Designing a minibinder against a Sulfurovum thioredoxin family protein

Target sequence: MKLFLISILFIGTLFATDAKEAAEKLDVESNFATALKKARSEKKMLVMVIVKKGCRWCDKMVYGTLVEPEVKEALKNYVTLIVDKDDAYPNVFKEDFFPSIFYIDQNSQKNVYENVGYIGKKCFLNDLRESLKTRDELFR

Starting binder sequence: QPRSREERRRRLRIFIRNALRYSQIDGDEDAEEEQDESYNGSPYFSPSSPEYQELRREVLEELQ

Modelled complex:
């Protein structure tokens, strides 16, 4: 009797490939303005992962690559942000292919590196290092 | 409206590079075709398009 009602309530969650839910589960930011302020305060680059609802490859990025222990450790040196394509963030970062990832200098707000589509752990770890090298070359 | 052809070509090149690196480094040989379905069916992002294959040759050469 009571268990039957609980089962009905779970049906709706299957369709919530939701940027806010992903950010909460990964303990990362979900608001661009807030994330940028934190990145500036902590003197860290901003890594913005842009997703859309119902995106299979976005799920693989946020619940596959980003949950890997080695990736989570590396991301401690960045402020990570997950947003939906329709969330509020600068128009220069609005794209039409998902997932998309921008590596942003927190002081200038300019991206220094960019990914299009899903990437795996090893490639993502390499790109994190390359984005920092590129930022240091451009803004030291 | 889609972005300019030049902007789509630039992003297509980044996608191809990521897919090829992912296949070679992370061991998923089908990554290139699997992701094609997530991008609106645009001719520029189809592996069968001439522009895709031209860019793919260029990216492969750079990765070697």
């Amino acid at each position: 009797m009571k268990l039957f009602l609980i089962s009905i309530l779970f049906i709706g969650t299957l369709f919530a490939t939701d940027a806010k839910e992903a950010a909460e589960k990964l303990d990362v930011e979900s608001n661009f303005a807030t994330a940028l302020k934190k990145a500036r305060s902590e003197k860290k680059m901003l890594v913005m992962v842009i997703v859309k609802k119902g995106c299979r490859w976005c799920d693989k990025m946020v619940y596959g690559t980003l949950v890997e222990p080695e990736v989570k450790e590396a991301l401690k040196n960045y402020v990570t942000l997950i947003v939906d394509k329709d969330d509020a963030y600068p128009n220069v970062f609005k794209e039409d292919f998902f997932p998309s990832i921008f590596y942003i200098d927190q002081n200038s707000q300019k991206n220094v590196y960019e990914n299009v589509g899903y990437i795996g752990k090893k490639c993502f770890l390499n790109d994190l290092r390359e984005s920092l090298k590129t930022r240091d070359e451009l803004f030291r | 409206q889609p972005r300019s052809r030049e902007e789509r070509r630039r992003r297509l090149r980044i996608f191809i590079r990521n897919a090829l690196r992912y296949s070679q480094i992370d061991g998923d040989e089908d990554a290139e075709e699997e992701q094609d379905e997530s991008y609106n069916g645009s001719p520029y992002f189809s592996p069968s398009s001439p522009e895709y294959q031209e860019l793919r040759r260029e990216v492969l050469e750079e990765l070697q």

The binder's first helix lies across target residues Glu114 to Asp127, with binder arginines pairing with target Glu95, Glu114 and Asp127. A binder loop reaches target Trp57 and Phe97. All structures and outcomes here are a model's predictions, plausible but untested by experiment.

Each mutant carries substitutions in the binder and is compared with the baseline, the best design so far.

1. Q: What follows from changing Tyr22 to Phe and Glu37 to Ser? A: The pair is predicted to be tolerated, and the baseline stays. Removing the hydroxyl ends a hydrogen bond to target Lys60, while Ser37 trades a salt bridge with target Arg56 for contact with target Phe97. Neither polar link appears essential.

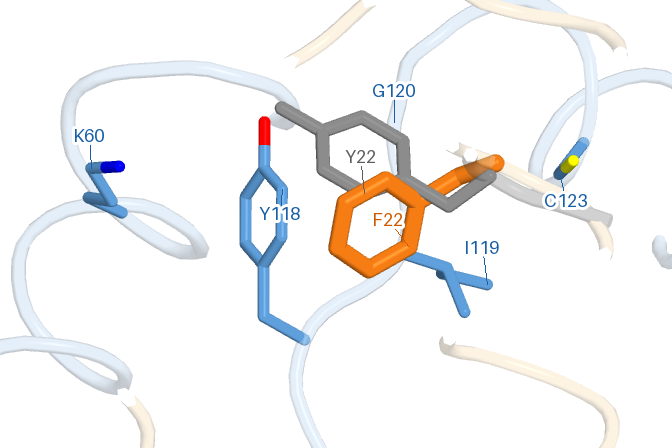
Tyr22 to Phe near target Lys60 and Tyr118, with the old side chain gray, the new one orange and target residues blue. In every panel, a dashed line is a polar contact in that particular model; the description keeps to bonds found in a majority of the models.

2. Q: How does Arg17 to Ile with Tyr39 to Phe fare? A: Predicted binding is about the same, so neither is kept. Arg17 only grazes target Tyr113 and seems to have little to lose. Phe39 leaves target Asp96 but still offers a ring to target Phe97.

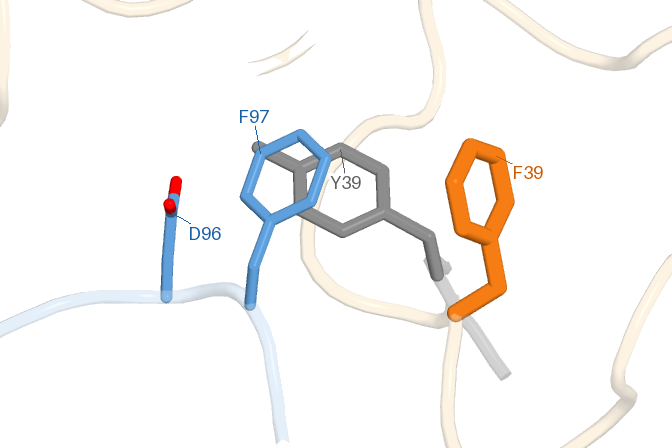
Tyr39 to Phe beside target Asp96 and Phe97.

3. Q: What about Ile14 to Tyr, Asn18 to His and Arg21 to Ile? A: This mutant is predicted to be severely damaging. In the baseline, Ile14 rests against the target strand from Glu114 to Val116, Asn18 hydrogen-bonds to that strand's backbone, and Arg21 pairs with target Asp127. Larger rings may crowd the strand, but the mutant cannot be placed reliably enough to tell.

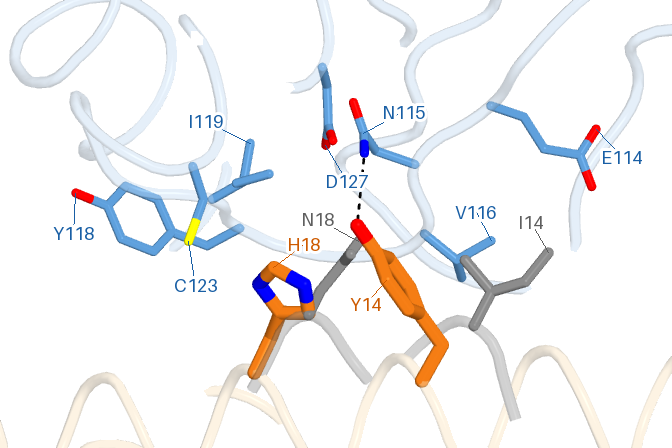
Ile14 to Tyr and Asn18 to His along target Glu114, Asn115 and Val116.

4. Q: What is the effect of Ile14 to Phe, Arg21 to Lys and Glu37 to Asp? A: They are expected to reduce affinity. Charges are preserved, so a ring at position 14 or shorter reach toward target Asp127 and Arg56 could be responsible. With no dependable bound structure, the cause stays open.

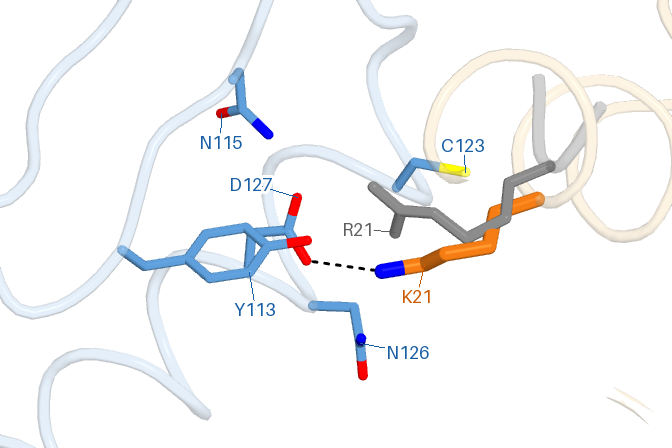
Arg21 to Lys near target Cys123 and Asp127.

5. Q: How do Arg17 to Trp, Arg21 to Asn and Gln35 to Met compare? A: They are predicted to be tolerated, leaving the baseline in place. The binder shifts, Trp17 finds no lasting partner, and Met35 loses glutamine's hydrogen bond to the target Tyr118 backbone. Asn21 gives up target Cys123 and Asp127, suggesting that the Arg21 salt bridge is dispensable in this setting.

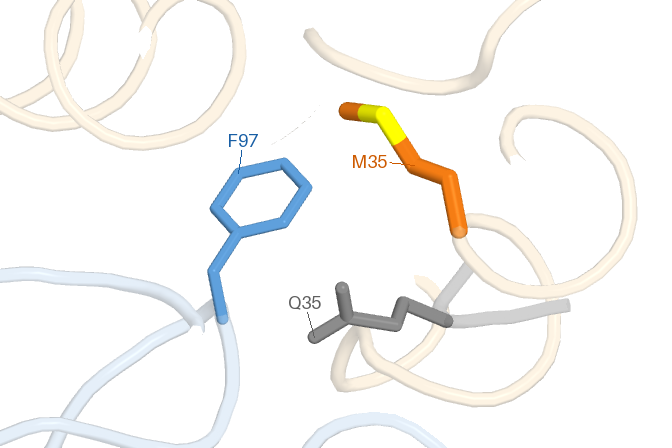
Gln35 to Met near target Phe97, with the old binder laid onto the new pose.

6. Q: What if Gln35 to Met comes with Ser38 to Asp? A: The mutant is predicted to bind more tightly and becomes the baseline. Where Ser38 only brushes target Trp57, Asp38 hydrogen-bonds to it and forms a salt bridge with target Arg56. Met35 retains contact with target Trp57 and Tyr118. A carboxylate suits both the indole NH and the arginine, plausibly explaining the gain, though neither substitution is tested alone.

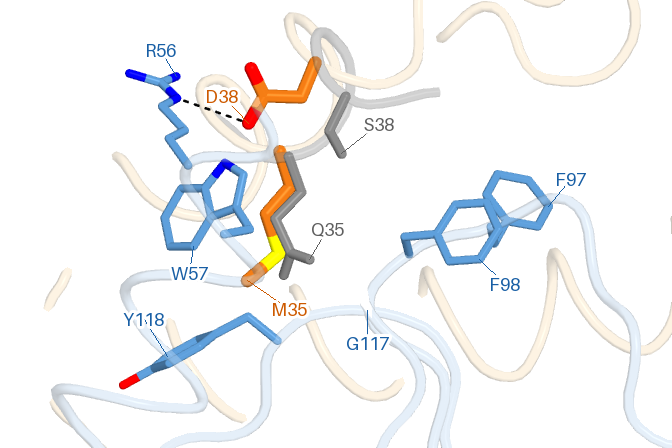
Gln35 to Met and Ser38 to Asp around target Arg56, Trp57 and Tyr118.

7. Q: What do Arg3 to Phe, Arg11 to Met and Phe15 to Leu do? A: They are expected to hurt badly. All three new side chains touch the target, but the arginines' salt bridges to target Glu95 vanish, as do Arg11's links to target Glu114 and Ser100. Nonpolar contact seems a poor replacement for positive charge on this acidic patch.

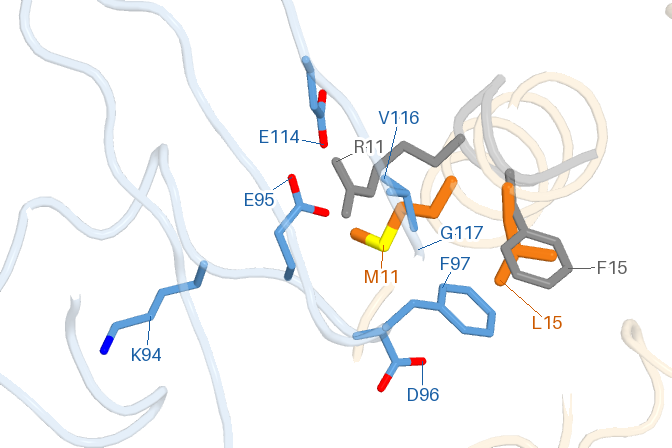
Arg11 to Met and Phe15 to Leu near target Glu95, Phe97 and Glu114.

8. Q: Where do Asn18 to Trp, Ile25 to Lys and Tyr39 to Lys lead? A: Far weaker binding is predicted, with no trustworthy placement. In the baseline, Asn18 hydrogen-bonds to target Asn115 and Val116, Ile25 leans on target Lys122 and Cys123, and Tyr39 meets target Phe97 and Phe98. Bulk at the first site or charge at the others could be disruptive.

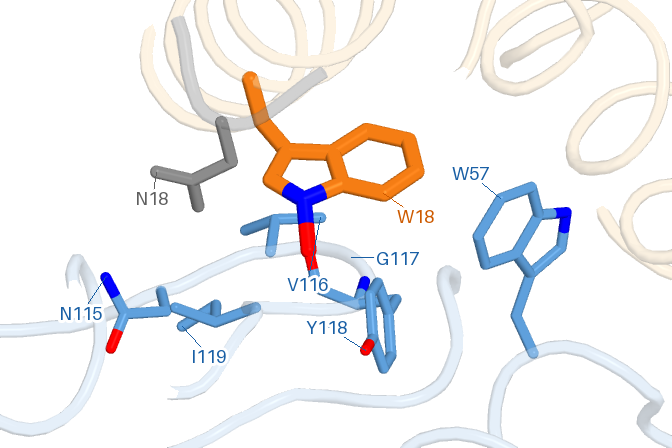
Asn18 to Trp beside target Asn115, Val116 and Ile119.

9. Q: What results from Arg3 to Phe, Glu34 to Asp and Glu37 to Phe? A: The combination is predicted to be damaging. Phe37 gains contact with target Phe97, but Phe3 cannot form a salt bridge with target Glu95, and position 34 loses its backbone hydrogen bond to target Arg56. The binder also shifts, separating Arg11 from target Ser100 and Val116, which may add to the cost.

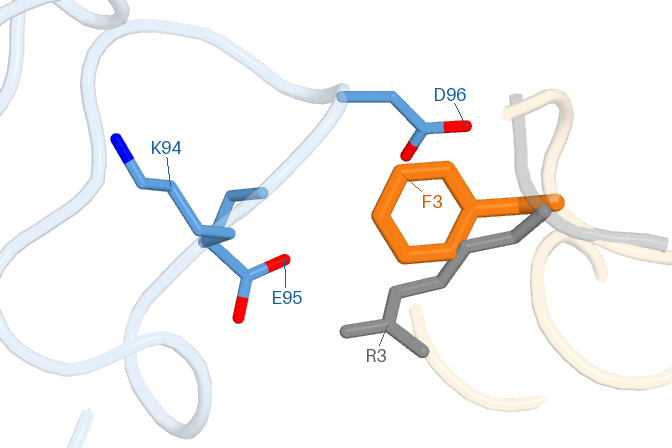
Arg3 to Phe near target Glu95 and Asp96, with the old binder laid onto the new pose.

10. Q: How does Arg21 to Lys with Asp26 to Glu perform? A: It is expected to reduce affinity sharply. Baseline Arg21 contacts target Cys123 and Asp127, while Asp26 hardly reaches target Gly120. The mutant's binding geometry is uncertain, and these contacts do not explain so large a loss.

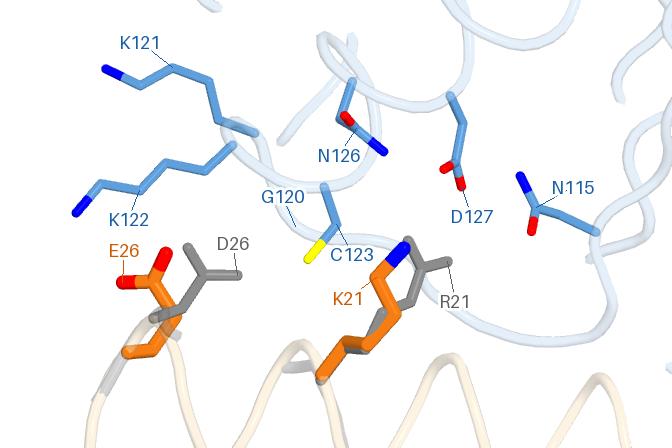
Arg21 to Lys and Asp26 to Glu near target Gly120 and Asp127, with the mutant laid onto the earlier pose.

11. Q: What about Tyr22 to Gln, Asp26 to Glu and Phe45 to Leu? A: These are predicted to be advantageous, and all enter the baseline. Gln22 exchanges contacts with target Trp57, Lys60 and Tyr118 for target Ile119 and a hydrogen bond to the target Gly120 backbone. Glu26 reaches the backbone of target Lys122 and Cys123, probably capping the start of a helix, where free NH groups welcome a carboxylate. Leu45 releases target Phe97. Given mutant 10, the value of Glu26 may depend on its neighbours.

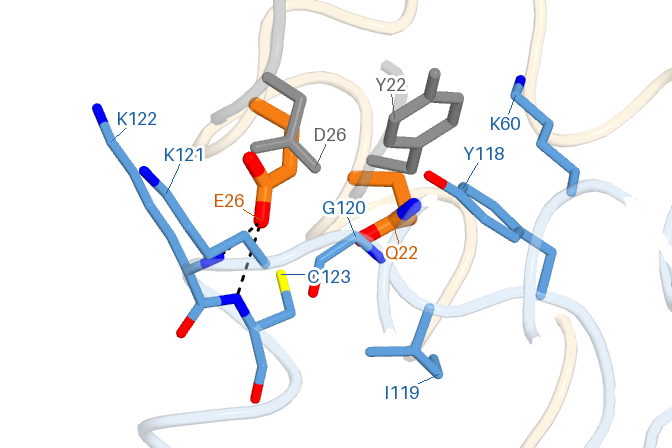
Tyr22 to Gln and Asp26 to Glu beside target Gly120, Lys122 and Cys123.

12. Q: What happens with Arg3 to Lys, Ser42 to Glu and Leu45 to Pro? A: They are expected to enhance affinity and form the next baseline. Lys3 preserves the bonds to target Lys94 and Glu95 and adds contact with target Asp96. Glu42 and Pro45 have no steady partners but may reshape the loop, where binder Glu34 now pairs with target Lys60. The credit cannot be divided.

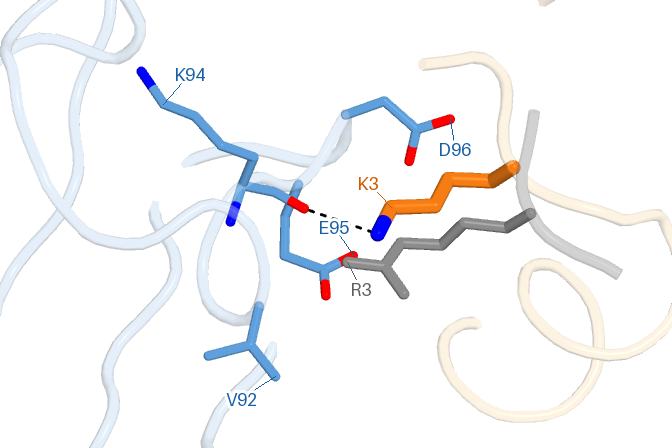
Arg3 to Lys near target Lys94, Glu95 and Asp96.

13. Q: How do Arg21 to Met, Ile25 to Lys and Glu26 to Asn fare? A: The mutant is predicted to bind much more weakly. Met21 loses the salt bridge to target Asp127, Lys25 scarcely meets the like-charged target Lys122, and Asn26 drops the backbone hydrogen bonds to target Lys121 through Cys123. Together these probably loosen the hold on the target helix.

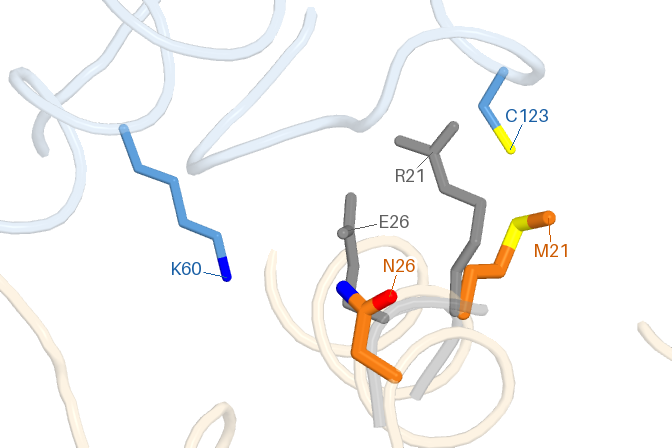
Arg21 to Met and Glu26 to Asn with target Lys60 and Cys123, the old binder laid onto the new pose.

14. Q: What follows from Ile25 to Glu and Asn40 to Leu? A: The pair is expected to hurt. Leu40 finds target Phe97, but Glu25 loses most of isoleucine's packing against target Lys122 and Cys123, and forms no salt bridge in exchange.

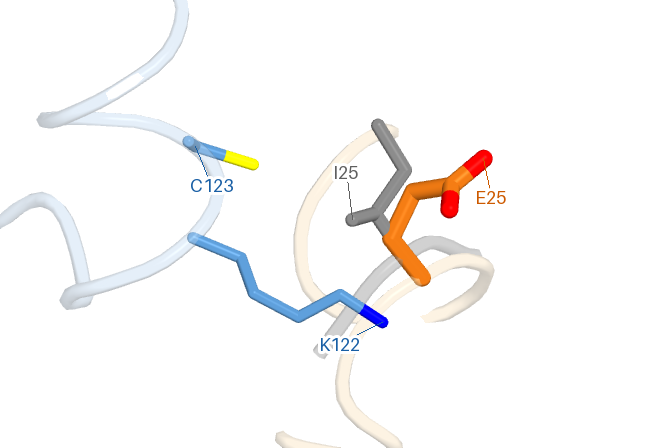
Ile25 to Glu beside target Lys122 and Cys123.

15. Q: What do Ile25 to Val, Glu26 to Ser and Glu34 to Asn do? A: Weaker binding is predicted. Val25 keeps isoleucine's partners, so the likelier costs lie elsewhere: the short Ser26 loses the hydrogen bonds to the target helix, and neutral Asn34 loses the salt bridge to target Lys60.

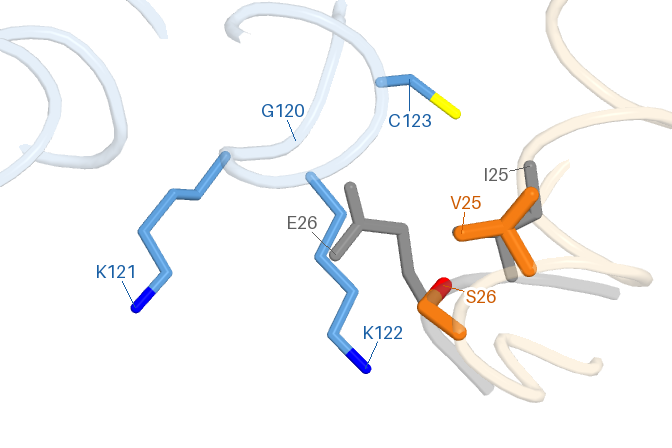
Ile25 to Val and Glu26 to Ser near target Gly120 through Cys123.

16. Q: What if Ile25 to Glu accompanies Glu37 to Arg? A: This is predicted to be damaging. Glu25 only skims target Lys122 and Cys123, and position 37 loses its backbone hydrogen bond to target Lys52. Either could contribute.

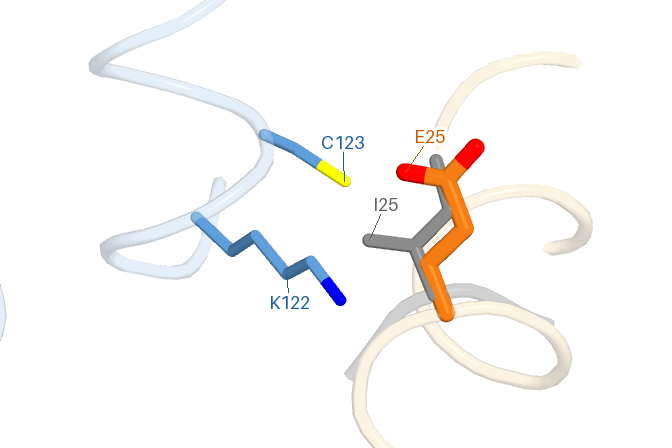
Ile25 to Glu facing target Lys122 and Cys123.

17. Q: How does Ile25 to Glu with Tyr44 to Gly compare? A: Affinity is expected to fall. Glu25 keeps target Cys123 but leaves target Lys122, while Gly44 gives up tyrosine's contacts with target Asp96 and Phe97. Every mutant containing Glu25 loses ground, suggesting a nonpolar preference there, although that substitution is never isolated.

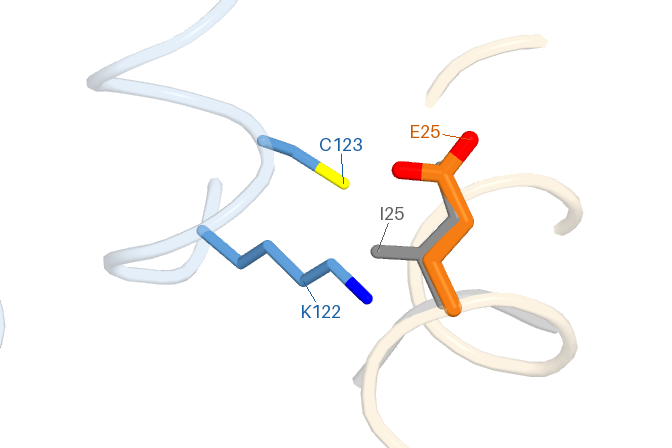
Ile25 to Glu near target Lys122 and Cys123.

The best design overall is mutant 12, predicted to bind far more tightly than the start, with a confidently modelled interface. It carries Arg3 to Lys, Tyr22 to Gln, Asp26 to Glu, Gln35 to Met, Ser38 to Asp, Ser42 to Glu and Phe45 to Pro.

Final sequence: QPKSREERRRRLRIFIRNALRQSQIEGDEDAEEEMDEDYNGEPYPSPSSPEYQELRREVLEELQ

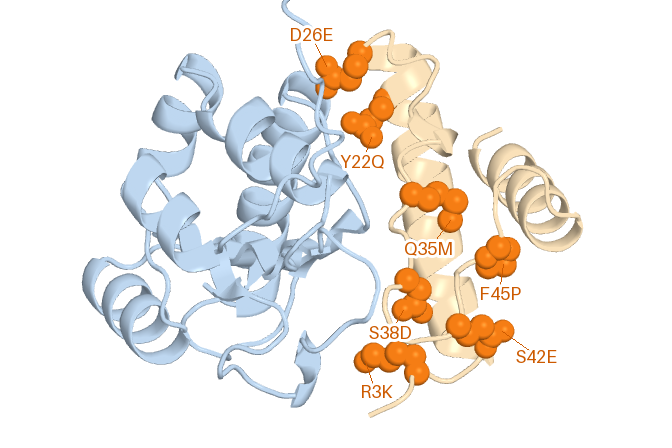
The final complex, with the target pale blue, the binder pale orange and side chains that differ from the start as orange spheres.

The predictions favor positive side chains at binder positions 3, 10 and 11, facing target Glu95 and Glu114. Along the target strand and adjoining loop, they favor keeping binder Ile14, Phe15 and Asn18. Near the target helix beginning at Lys121, they favor a hydrogen-bonding Gln22, a nonpolar Ile25 and a Glu26 long enough to reach the backbone. In the binder loop, acidic Glu34 and Asp36 meet target Lys60 and Lys52, while aromatic Tyr44 covers target Phe97.

Because the substitutions come in groups, individual preferences remain inferences. On that basis, the predictions favor avoiding bulky rings at binder positions 14 and 18, nonpolar replacements at 3 and 11, either charge at 25, and short neutral side chains at 26.